# A nanobody against the YdaS antitoxin

The starting design is a 126-residue nanobody that sits against helices and loops of YdaS, the antitoxin of the YdaST toxin-antitoxin system, using all three CDRs and part of its framework. All structures and binding outcomes here are computed rather than measured.

Target sequence: MSNDLLRWRKEATAEEWKSLATLANTSVGYLDQIAYAFRRASPSKASEIETATKNFKNREPVTKESLVFANPRISAA

Starting nanobody: QVQLQESGGGLVAAGGSLRLSCAASGNGFRIHVMGWYRQAPGKERELVASIDSGGDTNYADSVKGRFTISRDNAKNTVYLAMASLKPEDTAVYYCAALVSRLGSSGYYSDKKHVYWGQGTQVTVSS

Backbone model:
């Protein structure tokens, strides 16, 4: 149903979400597309997102495998 | 409440073309992304194409070069032009939108919601 980035988004504040986008060299809009399954991350972008999530010590990082190999699906909620 | 209405599905011979449309209606929302998913019998629903408010597009590998997504921002409408259709493209095609809703404070929430259309059948005969 949801990919690992959607979990991360639901746990994060708006400020943390913006920070993640900056660290992953992308936009909030692009991250939203991945989290809500309107886009699959490329292998290189998935790696950048994984690395960026490791900067947040109190939250489980997102793995690049969860982003690259997950089928794009949309949660109703 | 956002409502999505698909149109343009039908039966077409292999190699043919179809154009799907999806119009969004309602009040108090901002559309960030619109897209098309499809679901064939016995398979999971899969992303086909999406387009964001800035016009950036994304396609599944299986449709690249054959399908084109576009939008008309003034009409809140997204289109999927499908060319060189194959029997494996046969599916119910669903429009989907990622939106933020206008809050009581007058600001759009940073929380996003996904809305779905009813689906339209595309059948490609060999």
């Amino acid at each position: 149903m949801s990919n690992d980035l959607l979990r991360w988004r639901k746990e994060a504040t708006a400020e943390e979400w913006k920070s993640l986008a900056t660290l992953a060299n992308t936009s909030v809009g692009y991250l939203d597309q991945i989290a809500y399954a309107f886009r699959r991350a490329s292998p290189s972008k998935a790696s950048e997102i994984e690395t960026a999530t490791k900067n947040f010590k109190n939250r489980e990082p997102v793995t690049k495998e969860s982003l690259v190999f997950a089928n794009p699906r949309i949660s109703a909620a | 409440q956002v409502q999505l209405q698909e149109s343009g599905g039908g039966l077409v011979a292999a190699g043919g073309s179809l154009r799907l449309s999806c119009a969004a209606s309602g009040n108090g929302f901002r559309i960030h992304v619109m897209g098309w998913y499809r679901q064939a019998p016995g398979k999971e629903r899969e992303l086909v194409a999406s387009i964001d408010s800035g016009g950036d597009t994304n396609y599944a590998d299986s449709v690249k070069g054959r399908f084109t997504i576009s939008r008309d921002n003034a009409k809140n409408t997204v289109y999927l032009a499908m060319a060189s259709l194959k029997p494996e493209d046969t599916a119910v095609y669903y429009c989907a939108a990622l939106v933020s809703r206008l809050g009581s404070s007058g600001y759009y929430s940073d929380k996003k919601h996904v809305y779905w259309g009813q689906g339209t059948q595309v059948t490609v005969s060999s």

Numbering runs sequentially along each chain and follows no antibody scheme. The interface centres on target Phe38, surrounded by the binder's Val33, Tyr37, Leu47, Ser50, Ala96, Leu98 and Val114. From CDR2, Asp52 hydrogen-bonds to target Gln33 and Asp56 pairs with target Arg39. From CDR3, Asp110 and Lys112 form salt bridges with target Arg9 and Asp32, respectively. Each variant is made from, and compared with, the best design so far, called the parent sequence.

## Aspartate 110 to phenylalanine

Changing aspartate 110 to phenylalanine in CDR3 is predicted to tighten binding. The salt bridge to target Arg9 goes, and binder Lys112 now lies near that like charge, but the backbone hydrogen bond survives. Where aspartate rested on target Ala14, the ring spreads across Arg9, Thr13, Ala14 and Trp17. Covering this patch apparently outweighs the lost ion pair, and Phe110 is carried forward.

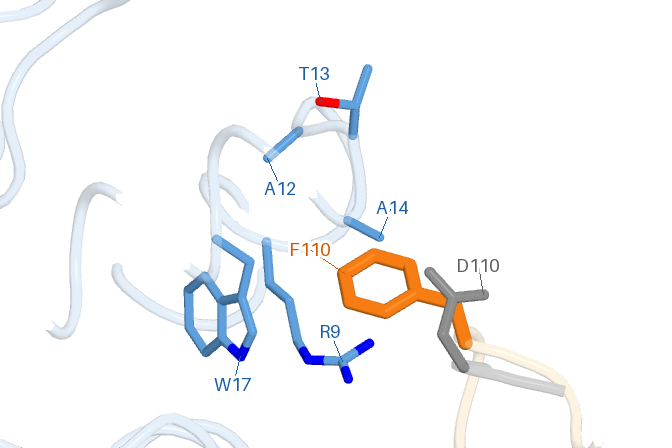
Aspartate 110 (gray) to phenylalanine (orange), with target Arg9, Thr13, Ala14 and Trp17 in blue. Each close-up shows one of several predicted models, with close polar atoms joined by dashes; the text counts only contacts that most of the models share.

## Methionine 34 to threonine

With methionine 34 to threonine, the variant ranks about the same, and the parent sequence stays. Either CDR1 residue only grazes target Phe38, so this side chain probably contributes little to the interface.

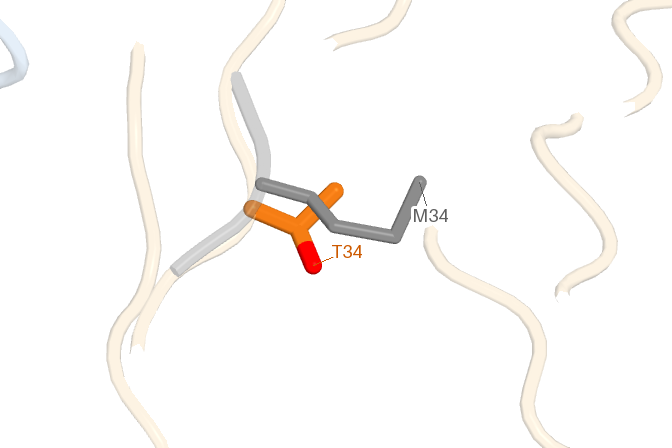
Methionine 34 to threonine, with no target residue near enough to draw.

## Methionine 34 to glycine, aspartate 56 to tryptophan, leucine 98 to tyrosine

Together these substitutions rank far worse, and the binder cannot be placed reliably. Tryptophan cannot reproduce the salt bridge to target Arg39, tyrosine may crowd the space leucine fills beside target Tyr36 and Phe38, and glycine may loosen the fold. Any could be responsible.

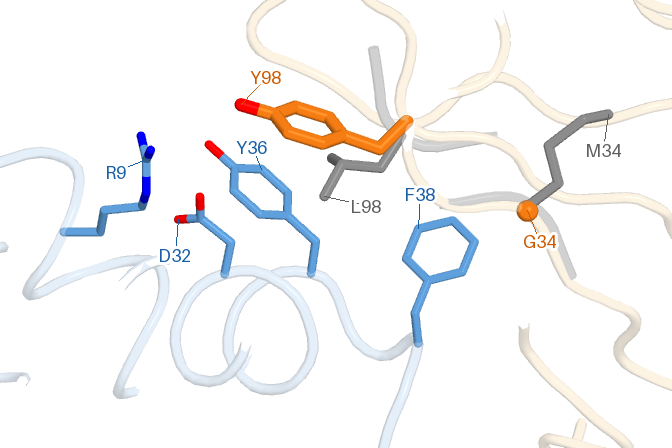
Leucine 98 to tyrosine and methionine 34 to glycine, laid onto the parent's pose near target Asp32, Tyr36 and Phe38.

## Valine 33 to glutamate

The valine 33 to glutamate variant is predicted to bind much more weakly and has no dependable pose. In the parent sequence, this CDR1 valine lies against target Gln33 and Phe38. A carboxylate there would probably shed water without finding a compensating charge.

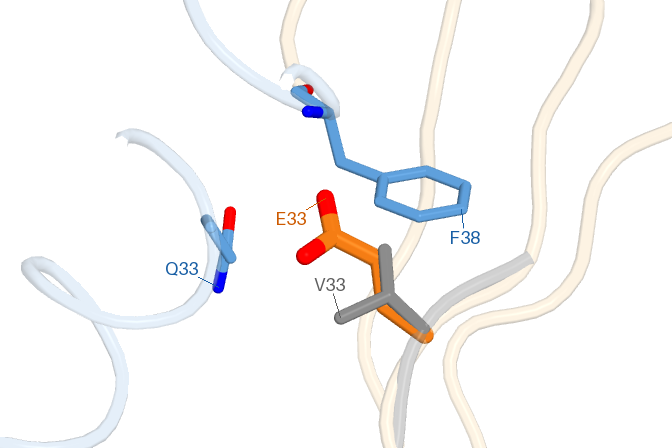
Valine 33 to glutamate, laid onto the parent's pose beside target Gln33 and Phe38.

## Valine 114 to tyrosine

Changing valine 114 to tyrosine in CDR3 ranks far worse. Tyrosine keeps valine's contacts with target Tyr36 and Phe38 and even adds a hydrogen bond to the Tyr36 backbone. Elsewhere, binder Asn58 loses a hydrogen bond to target Arg39, and binder Leu98 leaves target Asp32. The larger ring may disturb the fit, but the contacts do not explain so large a drop.

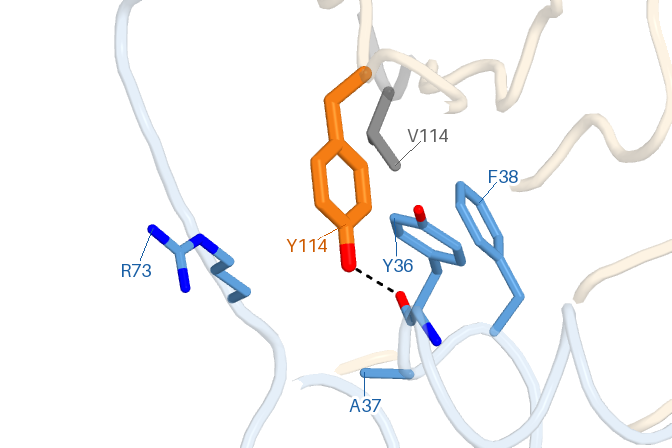
Valine 114 to tyrosine, with target Tyr36, Ala37, Phe38 and Arg73.

## Asparagine 58 to tyrosine, leucine 98 to tyrosine, valine 114 to tryptophan

Much weaker binding is predicted for this combination, which yields no trustworthy complex. Binder Leu98 and Val114 share the surface of target Tyr36 and Phe38, so enlarging both plausibly overfills it. Replacing Asn58 also removes a hydrogen-bonding partner of target Arg39.

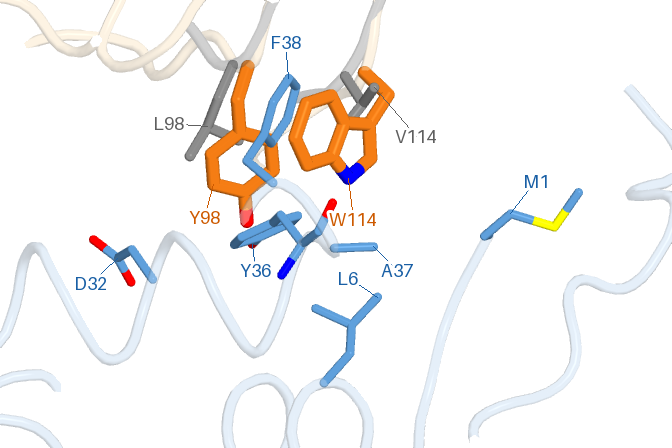
Valine 114 to tryptophan and leucine 98 to tyrosine, laid onto the parent's pose near target Asp32, Tyr36 and Phe38.

## Lysine 112 to phenylalanine

Predicted binding is essentially unchanged by lysine 112 to phenylalanine, which is not kept. Lysine's salt bridge to target Asp32 and backbone hydrogen bond to Tyr36 disappear, but so does its close approach to the positive Arg9. The ring lies against these same target residues, and the gains and losses seem to cancel.

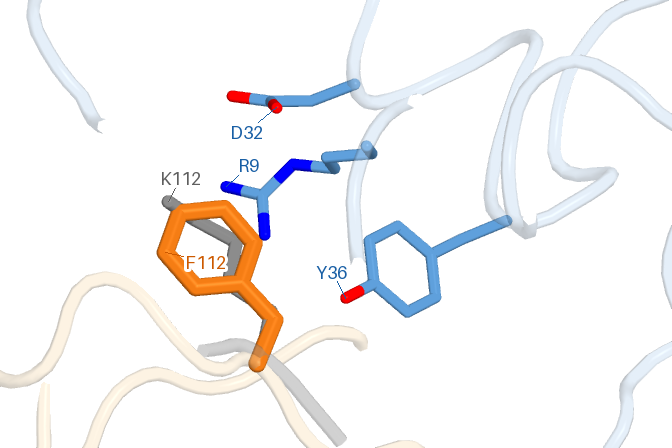
Lysine 112 to phenylalanine, with target Arg9, Asp32 and Tyr36.

## Methionine 34 to alanine, phenylalanine 110 to aspartate, lysine 112 to arginine

This variant ranks far worse, and its pose shifts. Binder Asp110 keeps only the backbone hydrogen bond to target Arg9, without recovering its original salt bridge. Arg112, like lysine, pairs with target Asp32 while sitting near Arg9. Losing the ring probably contributes, given its earlier benefit alone, though the other substitutions may add to the cost.

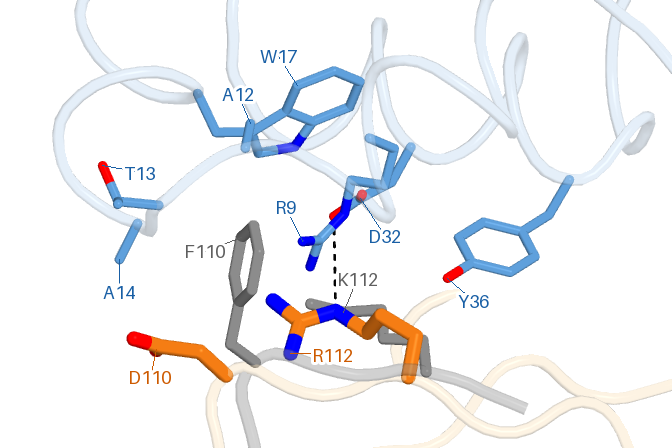
Lysine 112 to arginine and phenylalanine 110 to aspartate, with target Arg9, Trp17, Asp32 and Tyr36.

## Serine 50 to tyrosine, aspartate 52 to glutamine, alanine 97 to glutamate

With these substitutions the nanobody is expected to bind much more weakly, and its placement is uncertain. In the parent sequence, the small Ser50 hydrogen-bonds to the backbone of target Phe38, where tyrosine may not fit. The variant also alters the partner of target Gln33 and adds a charge near Phe38, so the causes cannot be separated.

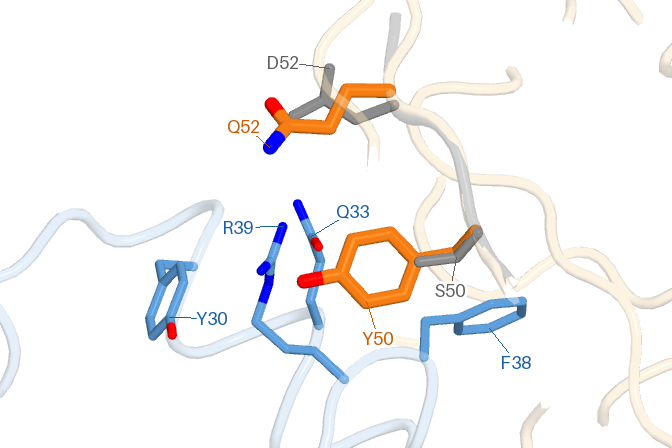
Serine 50 to tyrosine and aspartate 52 to glutamine, laid onto the parent's pose near target Gln33, Phe38 and Arg39.

## Asparagine 58 to arginine

Changing asparagine 58 to arginine in CDR2 ranks worse. The residue still touches target Arg39, but a hydrogen bond gives way to neighbouring positive charges. Repulsion is the likely cost, and a new contact between binder Leu47 and target Pro72 does not make up for it.

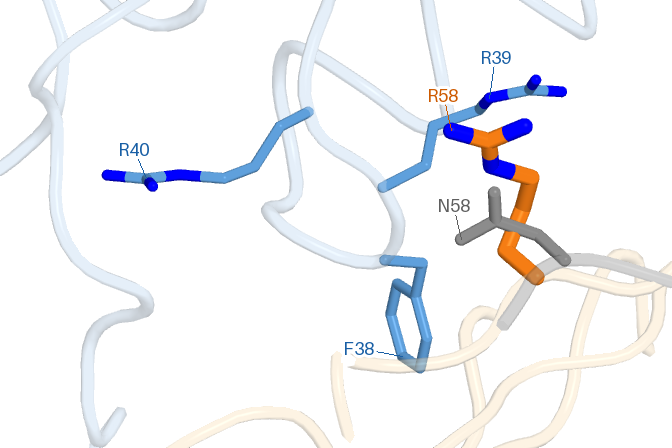
Asparagine 58 to arginine, with target Phe38, Arg39 and Arg40.

## Threonine 57 to aspartate, alanine 97 to tyrosine, phenylalanine 110 to threonine

This set ranks far worse. Binder Asp57 gains a backbone hydrogen bond to target Arg39 as Asn58 loses its bond there, and Tyr97 only brushes target Phe38, as alanine did. Thr110 holds the backbone bond to target Arg9 but abandons the ring's packing, which is a plausible, though not isolated, cause.

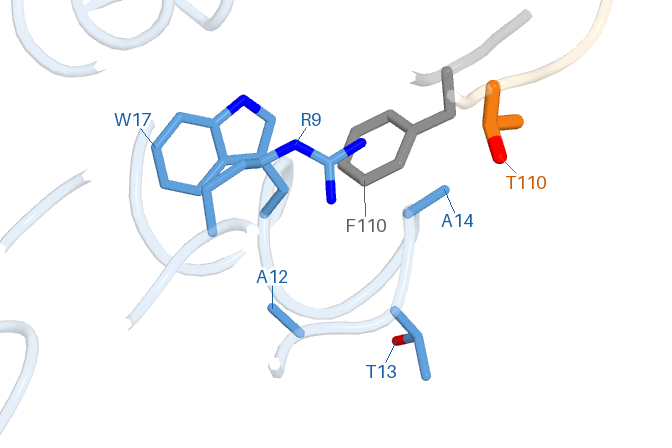
Phenylalanine 110 to threonine, with target Arg9, Thr13, Ala14 and Trp17.

## Glycine 35 to leucine, alanine 96 to valine, phenylalanine 110 to methionine

The prediction here is much weaker binding, with no convincing pose. Binder positions 35 and 96 both lie near target Phe38, and enlarging them together may leave it too little room. Methionine also puts a flexible chain where a flat ring met target Trp17.

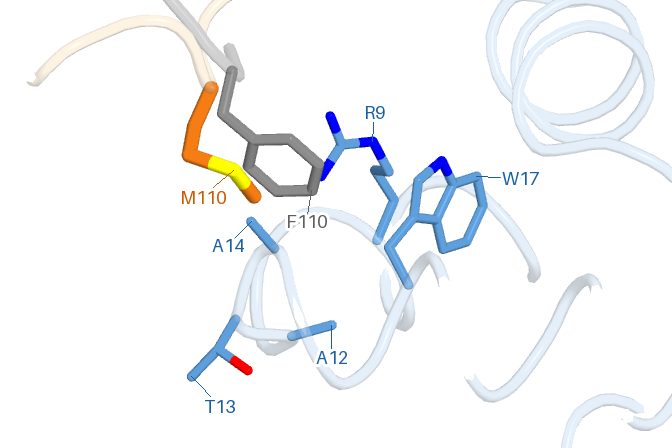
Phenylalanine 110 to methionine, with target Arg9, Thr13, Ala14 and Trp17.

## Histidine 32 to serine, alanine 96 to isoleucine, arginine 101 to phenylalanine

This variant is predicted to bind more tightly and becomes the parent sequence, with all three substitutions joining Phe110. Ile96 contacts target Phe38, as alanine did, and may fill the space around it better. Binder positions 32 and 101 make no lasting target contact before or after, but could influence loop shape, so isoleucine cannot take sole credit. The gain comes despite lost hydrogen bonds from Asp52 to target Gln33 and Asn58 to target Arg39, and lost contact between Leu98 and target Asp32.

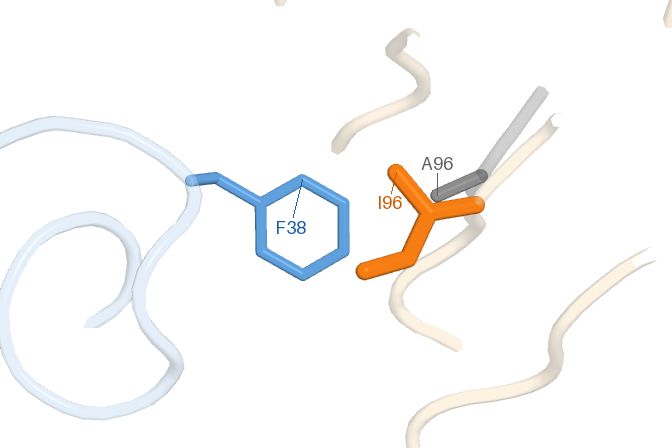
Alanine 96 to isoleucine, with target Phe38.

## Aspartate 52 to tryptophan, alanine 97 to valine, leucine 98 to proline

Against the new parent sequence, this combination ranks far worse and gives no reliable complex. Binder Asp52 and Ala97 have only marginal contacts, whereas Leu98 rests on target Tyr36 and Phe38. Proline would probably reduce that packing and distort the start of CDR3, though the bulky tryptophan may also interfere.

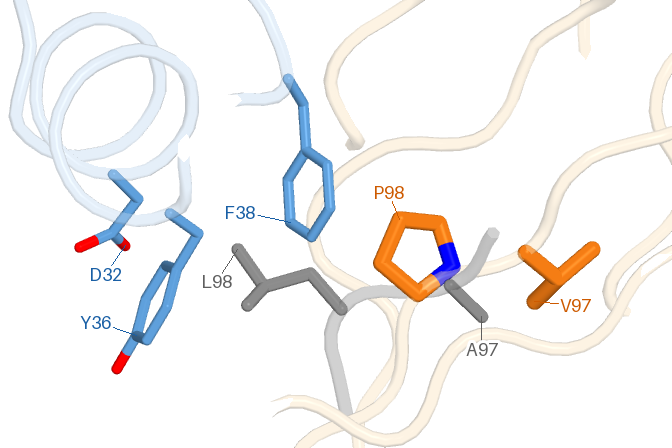
Leucine 98 to proline and alanine 97 to valine, with target Asp32, Tyr36 and Phe38.

## Glycine 35 to methionine

On its own, glycine 35 to methionine in CDR1 is predicted to weaken binding greatly. Methionine presses on target Phe38, which glycine scarcely reached, and the pose shifts. Binder Val33 and Leu47 lose that ring, while Tyr37 moves its hydrogen bond from the backbone of target Ala37 to that of Phe38. Glycine seems to provide room the target ring needs.

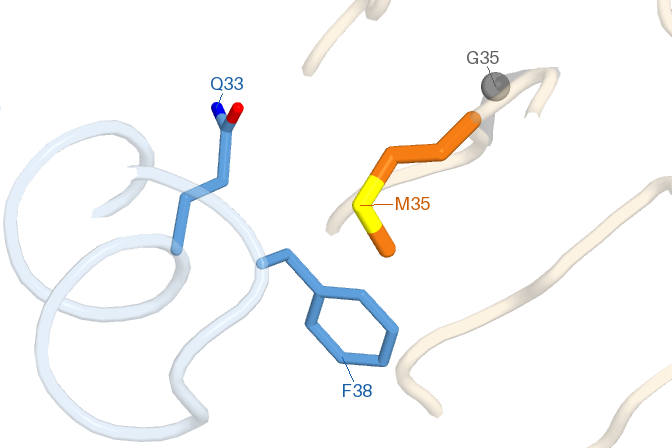
Glycine 35 to methionine, with the old binder laid onto the new pose beside target Gln33 and Phe38.

## Threonine 57 to alanine, isoleucine 96 to arginine, leucine 98 to phenylalanine

These substitutions rank far worse, leaving the binding mode unresolved. Binder Thr57 hardly reaches target Arg39, so suspicion falls on the others: arginine brings a charge into the nonpolar surroundings of target Phe38, and phenylalanine may crowd target Tyr36.

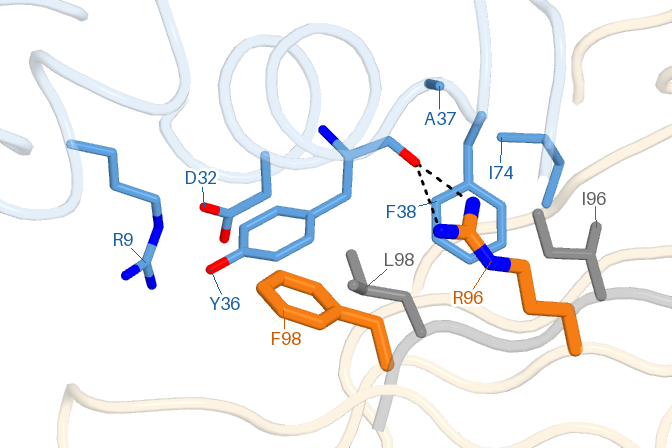
Leucine 98 to phenylalanine and isoleucine 96 to arginine, with target Asp32, Tyr36, Phe38 and Ile74.

## The resulting design and what YdaS wants

The best design ranks far better than the start and has a confidently predicted interface. It carries histidine 32 to serine, alanine 96 to isoleucine, arginine 101 to phenylalanine and aspartate 110 to phenylalanine.

Final nanobody: QVQLQESGGGLVAAGGSLRLSCAASGNGFRISVMGWYRQAPGKERELVASIDSGGDTNYADSVKGRFTISRDNAKNTVYLAMASLKPEDTAVYYCIALVSFLGSSGYYSFKKHVYWGQGTQVTVSS

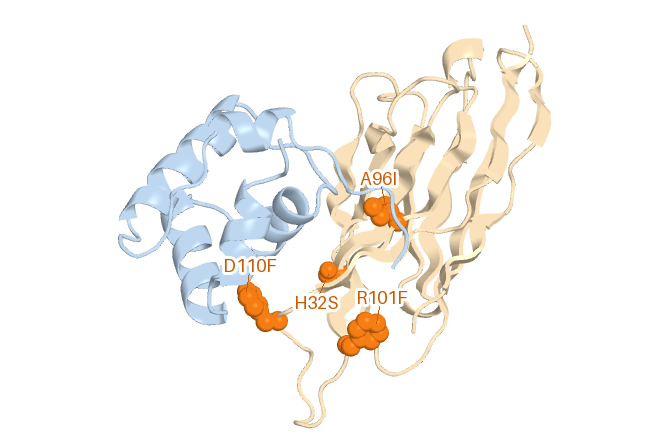
The final complex, with the target pale blue, the binder pale orange and side chains that differ from the start as orange spheres.

The predictions favor a snug, largely aliphatic pocket for target Phe38, built from binder Val33, Leu47, Ile96, Leu98 and Val114, with Gly35 leaving room. Binder Tyr37, Ser50 and Asn58 hydrogen-bond to the target backbone at Ala37 and Phe38. Near target Arg39, the favored design keeps an acid at 56 and a neutral amide at 58. An aromatic ring at 110, covering target Arg9, Thr13, Ala14 and Trp17, is the one improvement shown in isolation, while 112 accepts lysine or phenylalanine.

The same predictions argue against a negative charge at 33, a positive charge at 58, and added bulk at 35 or 114. Aromatics or proline at 98 and arginine at 96 also look unfavorable, although they appear only alongside other substitutions.